# Fitting a nanobody to an acidic patch on a cupin protein

How do you hold on to a surface where carboxylates crowd beside hydrophobic side chains? Covering the hydrophobic parts displaces water, but any charge covered along with them needs a new partner. That is the problem posed by our target, a cupin domain-containing protein from Lactobacillales, possibly one domain of a longer chain.

The target: MAFDFSDRGKKPVVENIVDWTKANENFRTTVWTGEKLQMTLMTIEPDDEMGLEVHKGIDQLYVIVSGNGTCQVGPAKDNFEVETEISEFSAVFVPANMWHNIINKGSEPLKMYTLYSDTDHLPGTVHKTREEAENDPNEQH

The starting nanobody: QVQLVESGGGLVQAEGSLRLSCLVSGDDVILGGIGWYRQAPGKQREFVARIFSDGSISYADSVRGRFTISKDNSKKTLYLQMGSLQPEDTAVYYCRLNFMRLYWGQGTQVTVSS

The predicted pose of the binder on its target:
């Protein structure tokens, strides 16, 4: 049974989050955009990283579904309060305005789902690769 | 505005060496995840070497043992020391910085003659 990866926000959705996340092959697939909550599924390829970034006014939750990595979270781009290994079912809570990164130095894809406390991406946004995300004119931060 | 400028490319004979540099400029920029990619004619851009945001290093299998990546944070410069160059290393080499967003340089041509 194939998953529906379309952004079904503002409609009730029930899916197995583990299987849904594992089935995602894109760097980012935005699957549900509501009024106050947005969910994406993410895959970080081996020998790559999400990239050091900060989201103003938005809390984030990242839940690792498969793979291993390292996370960094801190109040400044060069000052991390957290720098630790993460693995299956690690939950990474990133308060609004904190710098963060997730690094995949392993040989397997790092798969996770994310929750944002507000809309961070246009509804239905899909980026097959990290480069597509950075070239998307709608991803100005 | 962040800008990346590569230099050090050129023509070199097989088994030769080159050192590429990538100067990063801009306000409030740090060298986060930064690395080298290359694109040969008619091929897709491919990963060469990367320094992750935590300082660890990764190389593509095709260059492991021949290339050495390094950076100087005070000069905001990334380097690629390329040794034992072969004709298949011929490509445009691009610097990529992963900080807030991806930034790419304009590329520098490396041509390895047999």
């Amino acid at each position: 049974m194939a998953f529906d990866f379309s952004d079904r926000g503002k409609k009730p959705v029930v899916e197995n989050i583990v299987d849904w996340t594992k089935a995602n092959e894109n760097f980012r697939t935005t699957v549900w955009t509501g009024e106050k909550l947005q969910m994406t599924l993410m895959t970080i390829e081996p020998d790559d990283e999400m990239g050091l970034e900060v989201h103003k006014g938005i809390d984030q939750l990242y839940v690792i579904v498969s793979g291993n990595g390292t996370c960094q979270v801190g109040p400044a781009k060069d000052n991390f309060e957290v720098e630790t290994e993460i693995s299956e079912f690690s939950a990474v809570f990133v308060p609004a305005n904190m710098w963060h990164n997730i690094i995949n130095k392993g040989s397997e894809p790092l798969k996770m789902y994310t929750l944002y406390s507000d809309t961070d991406h246009l509804p239905g946004t899909v980026h097959k690769t990290r480069e597509e995300a950075e070239n998307d004119p709608n991803e100005q931060h | 505005q962040v800008q990346l400028v590569e230099s050090g490319g050129g023509l070199v004979q097989a088994e030769g060496s080159l050192r590429l540099s990538c100067l990063v400029s801009g306000d409030d920029v740090i060298l986060g995840g930064i690395g080298w990619y290359r694109q040969a004619p008619g091929k897709q851009r491919e990963f060469v070497a990367r320094i992750f945001s935590d300082g660890s290093i990764s190389y593509a299998d095709s260059v492991r043992g021949r290339f050495t990546i390094s950076k100087d944070n005070s000069k905001k410069t990334l380097y690629l020391q390329m040794g034992s160059l072969q004709p298949e290393d011929t490509a445009v080499y691009y610097c990529r910085l992963n900080f807030m967003r991806l930034y790419w340089g304009q590329g520098t041509q490396v041509t390895v003659s047999s």

Numbering runs sequentially along each chain, without an antibody scheme. All structures and binding effects here are evaluated by computer, and none is measured.

At the start, the binder's CDR2 lies against target D47, D48, E49, I103 and K105. CDR3 reaches target L52, W99 and the region around E134, while CDR1 meets target K77. We compare each variant with the reference, the best design so far.

## M100H/L102V

Binder M100 packs against target E53, V54 and W99 and shares a backbone hydrogen bond with L52. Binder L102 rests on target R130, E131 and E134. With both mutated, predicted binding is reduced, and no reliable pose emerges. Lost packing is plausible, but we cannot separate the two mutations.

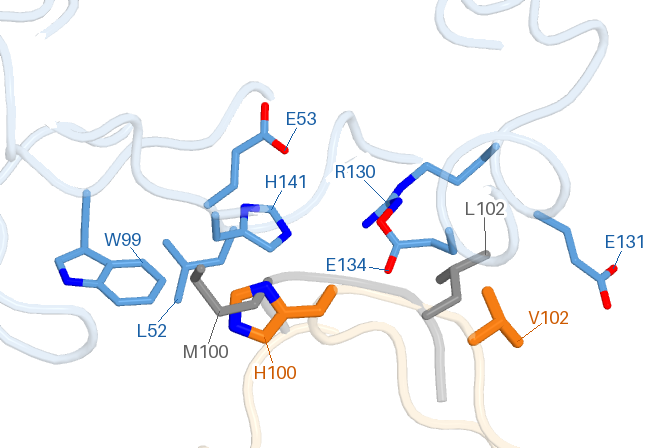
M100H/L102V near target L52, W99 and E134, with old side chains gray, new ones orange and target residues blue. Each close-up shows one of several predicted models, with close polar atoms joined by dashes; the text goes by what most predictions agree on, which may be fewer bonds.

## R101T

Binder R101 only grazes target R130 and E134. With threonine, the modelled interaction gets stronger, and this becomes the reference. T101 has no persistent contact, and two contacts elsewhere disappear, so the contacts do not explain the gain.

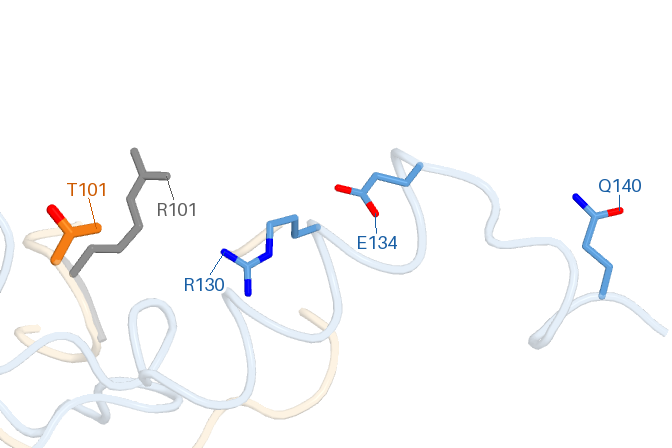
R101T beside target R130, E134 and Q140.

## L102R

In this reference, binder L102 has no lasting contact with the target. Arginine greatly reduces predicted binding and leaves the pose uncertain. With no leucine contact to lose, the cause is unclear.

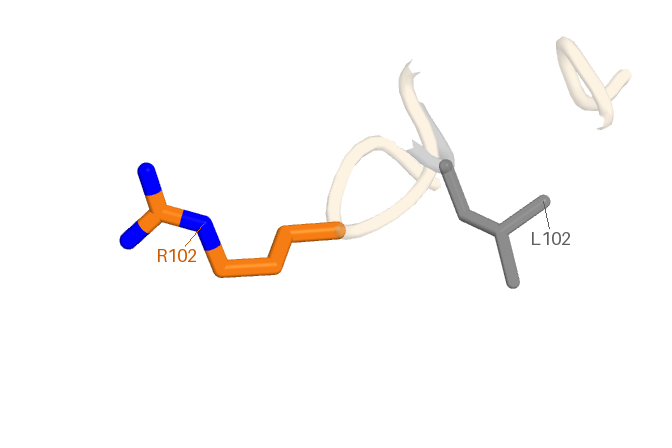
L102R overlaid on the reference pose, with no target residue near enough to draw.

## N98S

Binder N98 hydrogen-bonds to the backbone of target E49 and packs against G51. The modelled interaction gets weaker with serine, and no dependable pose is found. Serine may be too short to reach that backbone.

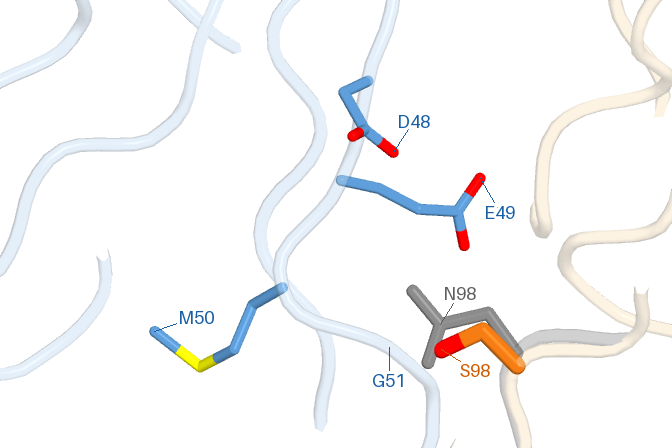
N98S overlaid on the reference pose, near target E49 and G51.

## D54I

Binder D54 forms a salt bridge with target K105 and packs on I103, but lies close to the like charge of E83. Isoleucine leaves predicted binding sharply reduced, with no settled pose. A branched hydrocarbon probably suits these charged neighbours poorly.

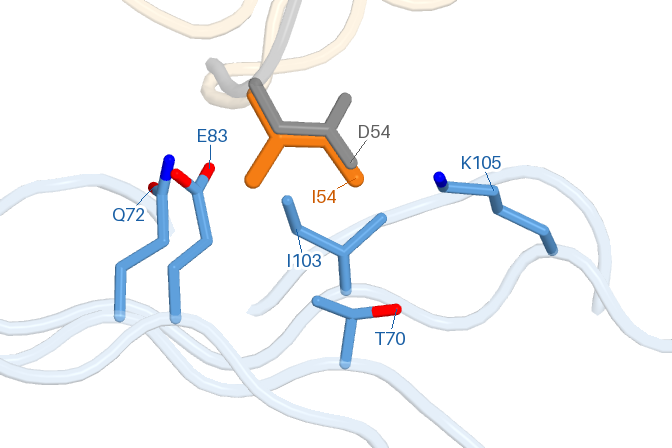
D54I overlaid on the reference pose, among target E83, I103 and K105.

## G33D

Binder G33, in CDR1, just brushes target E49. Given an aspartate, the modelled interaction gets much weaker, and the binder cannot be placed reliably. Any side chain may crowd this spot, and an acid would also face other acids.

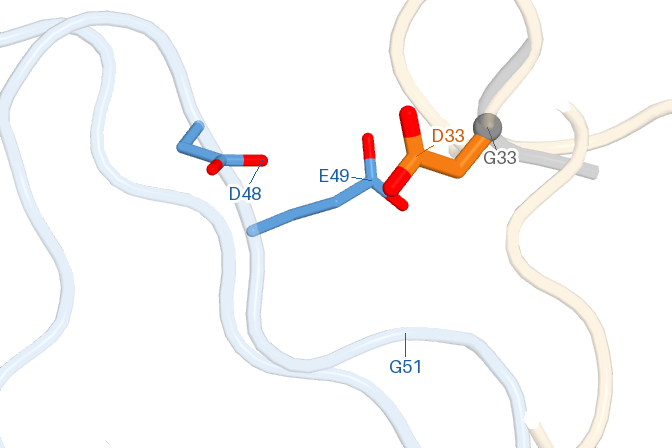
G33D overlaid on the reference pose, near target D48 and E49.

## M100G

Now binder M100, lying on target E53, V54 and W99, is mutated alone. Predicted binding is greatly reduced, and the pose becomes uncertain. Glycine can still form backbone hydrogen bonds, so I suspect lost side-chain packing, perhaps with a floppier loop.

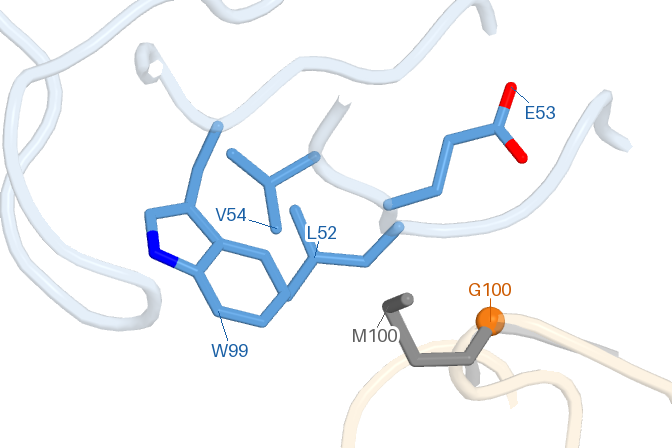
M100G overlaid on the reference pose, beside target E53, V54 and W99.

## S53R/D54Y

Binder S53 hydrogen-bonds to target E49 and N101, while binder D54 sits among target E83, I103 and K105. The modelled interaction gets far weaker, with no trustworthy pose. Two large side chains may overfill this CDR2 turn, though either could be responsible.

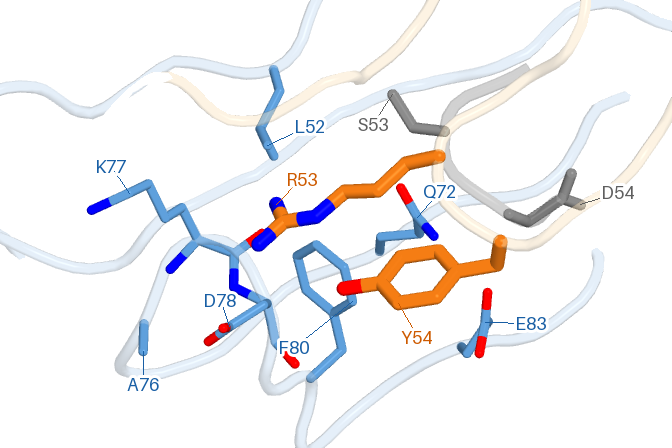
S53R/D54Y overlaid on the reference pose, near target L52, Q72 and E83.

## D28F

Binder D28 makes a salt bridge to target K77. Phenylalanine reduces predicted binding, and the placement is doubtful. The likely cost is the charge pair, which a neutral ring cannot supply.

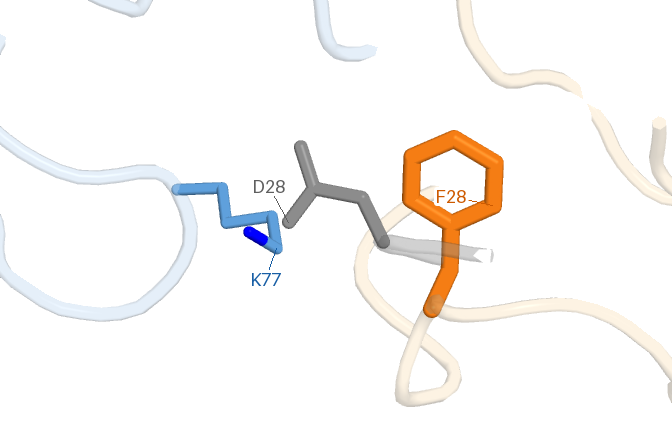
D28F overlaid on the reference pose, next to target K77.

## G33K

We return to binder G33, at the edge of target E49, with a positive charge. The modelled interaction gets much weaker and yields no clear pose. Since both charges fare badly, the issue is probably space, or a backbone shape that needs glycine.

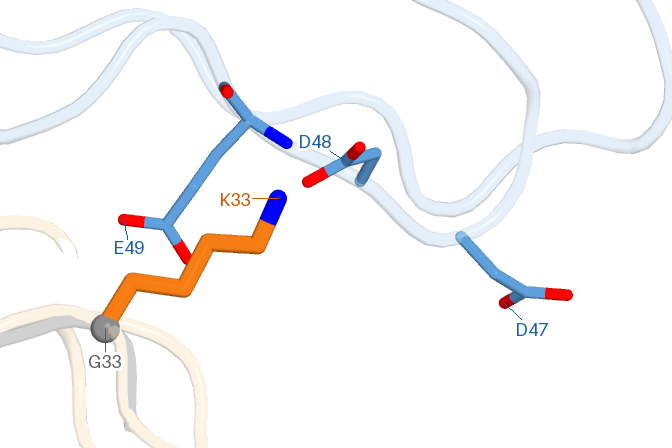
G33K overlaid on the reference pose, near target D47, D48 and E49.

## F52E

Binder F52 spreads across target D47, D48, E49, I103 and K105. With glutamate, predicted binding is greatly reduced and no pose is well supported. Trading a broad ring for a carboxylate likely sacrifices packing and adds repulsion.

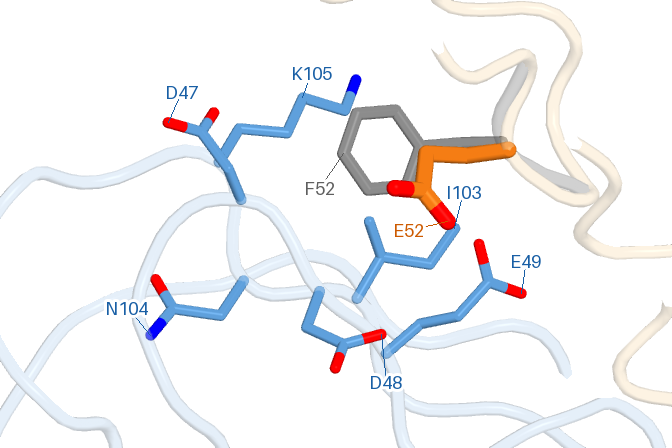
F52E overlaid on the reference pose, among target D47, D48, E49, I103 and K105.

## S53T

Binder S53, hydrogen-bonded to target E49 and N101, gains a methyl group. Predicted binding is improved, and we carry T53 forward. It keeps the bond to target N101, bonds to Q72 in place of E49, and packs against L52. Threonine seems to add hydrophobic contact while preserving a useful hydroxyl.

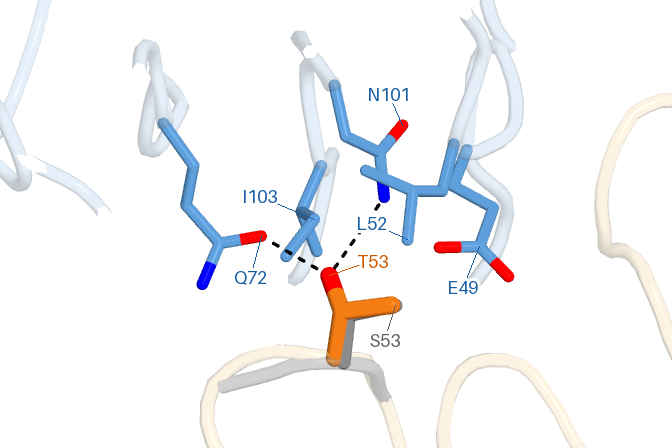
S53T near target L52, Q72 and N101, with the earlier binder overlaid on the new pose.

## L102R in the T53 background

Binder L102 now packs against target E131 and E134. Arginine makes the modelled interaction far weaker, without a reliable pose. Nearby glutamates are apparently not enough to accommodate it in this version of the loop.

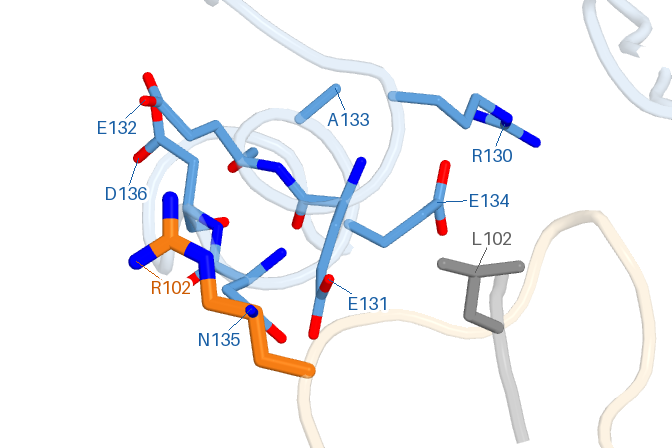
L102R overlaid on the reference pose, near target R130, E131 and E134.

## N98H/M100I

Here binder N98 hydrogen-bonds to target R130, and binder M100 retains its place on target E53, V54 and W99. Predicted binding is sharply reduced, and the pose is unresolved. Branched isoleucine may fit worse than flexible methionine, but the histidine could matter as much.

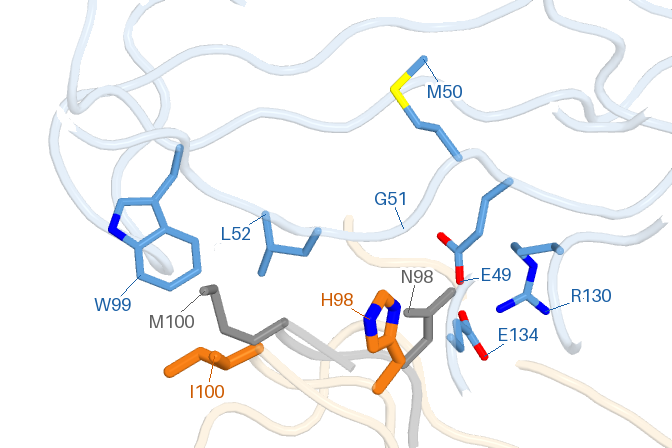
N98H/M100I near target G51, L52, W99 and R130.

## N98Q/T101Y

This variant mutates binder N98, with its bond to target R130, and binder T101, which skims target E134. The modelled interaction gets weaker. Yet Q98 packs on target G51 and E134 and bonds to the L52 backbone, while Y101 packs on target Q140. New contacts need not mean improvement, and these do not explain the loss.

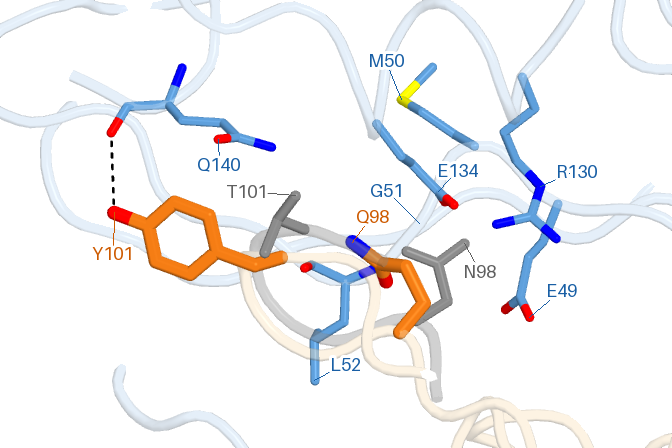
N98Q/T101Y near target G51, L52, E134 and Q140.

## D54N

Binder D54 still pairs with target K105, packs on I103 and sits near E83. With asparagine, predicted binding is improved, giving us a new reference. N54 keeps the packing but loses the salt bridge, and the backbone of binder I57 now bonds to target K105. Unlike isoleucine, the amide presumably relieves repulsion from target E83 while keeping aspartate's shape and polarity.

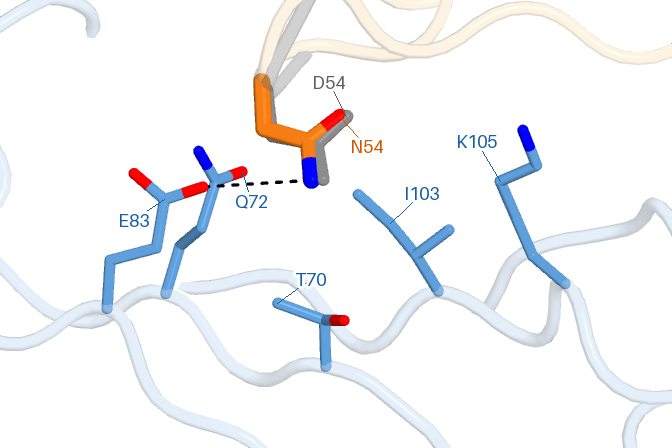
D54N among target E83, I103 and K105.

## T101G/L102R

Binder T101 and the backbone of L102 both hydrogen-bond to target E134, and the leucine also packs against it. The modelled interaction gets stronger, and both mutations join the reference.

G101 barely reaches target K128, but R102 packs on target F27, forms a salt bridge with D48 and bonds to the E49 backbone. Binder R50 also gains a salt bridge to target E49. Glycine may let CDR3 turn the arginine toward the acidic patch. That remains an inference, because T101G is not tested alone, and N54 was also absent from the earlier arginine variants.

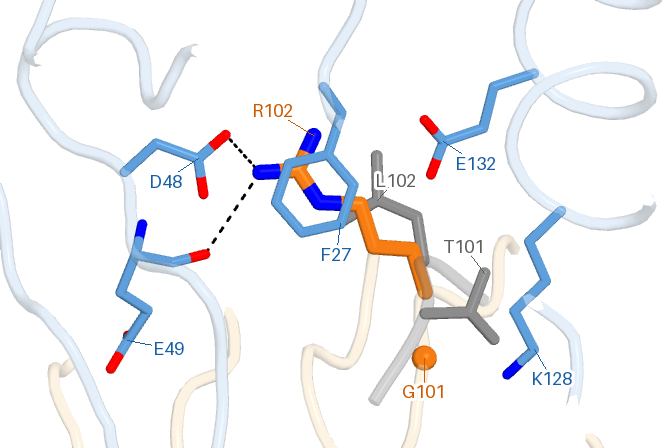
T101G/L102R near target F27, D48 and E49, with the earlier binder overlaid on the new pose.

## R102I

Binder R102, engaging target F27, D48 and E49, becomes isoleucine. Predicted binding is greatly reduced. I102 finds no stable contact, and binder T53 and N98 lose hydrogen bonds to the acidic patch. In this loop, arginine's reach and charge appear to support the surrounding network.

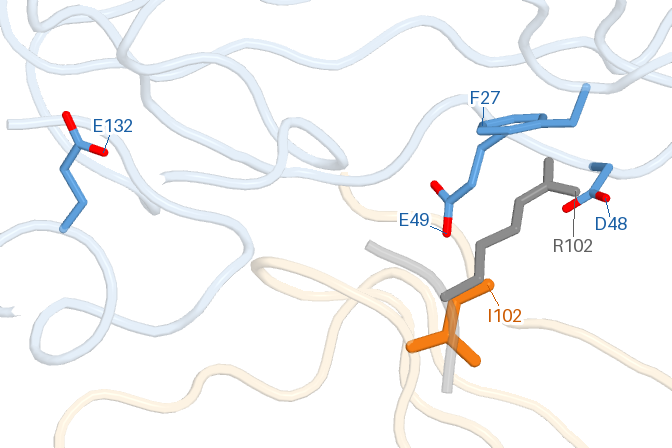
R102I near target F27, D48 and E49.

## The combined mutations: S53T/D54N/R101G/L102R

The best design overall comes from the T101G/L102R variant. Its modelled interaction is much stronger than the starting nanobody's, and its interface is predicted with confidence.

Its sequence: QVQLVESGGGLVQAEGSLRLSCLVSGDDVILGGIGWYRQAPGKQREFVARIFTNGSISYADSVRGRFTISKDNSKKTLYLQMGSLQPEDTAVYYCRLNFMGRYWGQGTQVTVSS

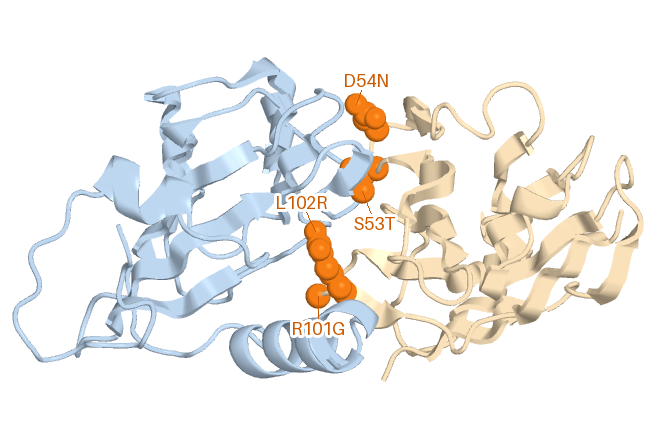
The final complex, with the target pale blue, the binder pale orange and the mutated side chains as orange spheres.

So what does this target want? The predictions favor positive and polar partners for its D47, D48 and E49. Binder R50, R96 and R102 supply salt bridges, and S58 and N98 supply hydrogen bonds. Arginine at 102 is favored only in the design that also has G101 and N54.

Around that network, the predictions favor shaped packing: aromatic binder F52 across the acidic stretch and target I103, and binder M100 on target V54 and W99. Binder F99, never varied, also lies on target W99. The CDR2 turn does best with compact polar residues, T53 toward target Q72 and N101, and neutral N54 beside target E83. CDR1 does best keeping D28 near target K77 and glycine at 33.

On the binder, the predictions argue against either charge at 33, an acid at 52, hydrophobic bulk at 54, and shortening 98 or 100.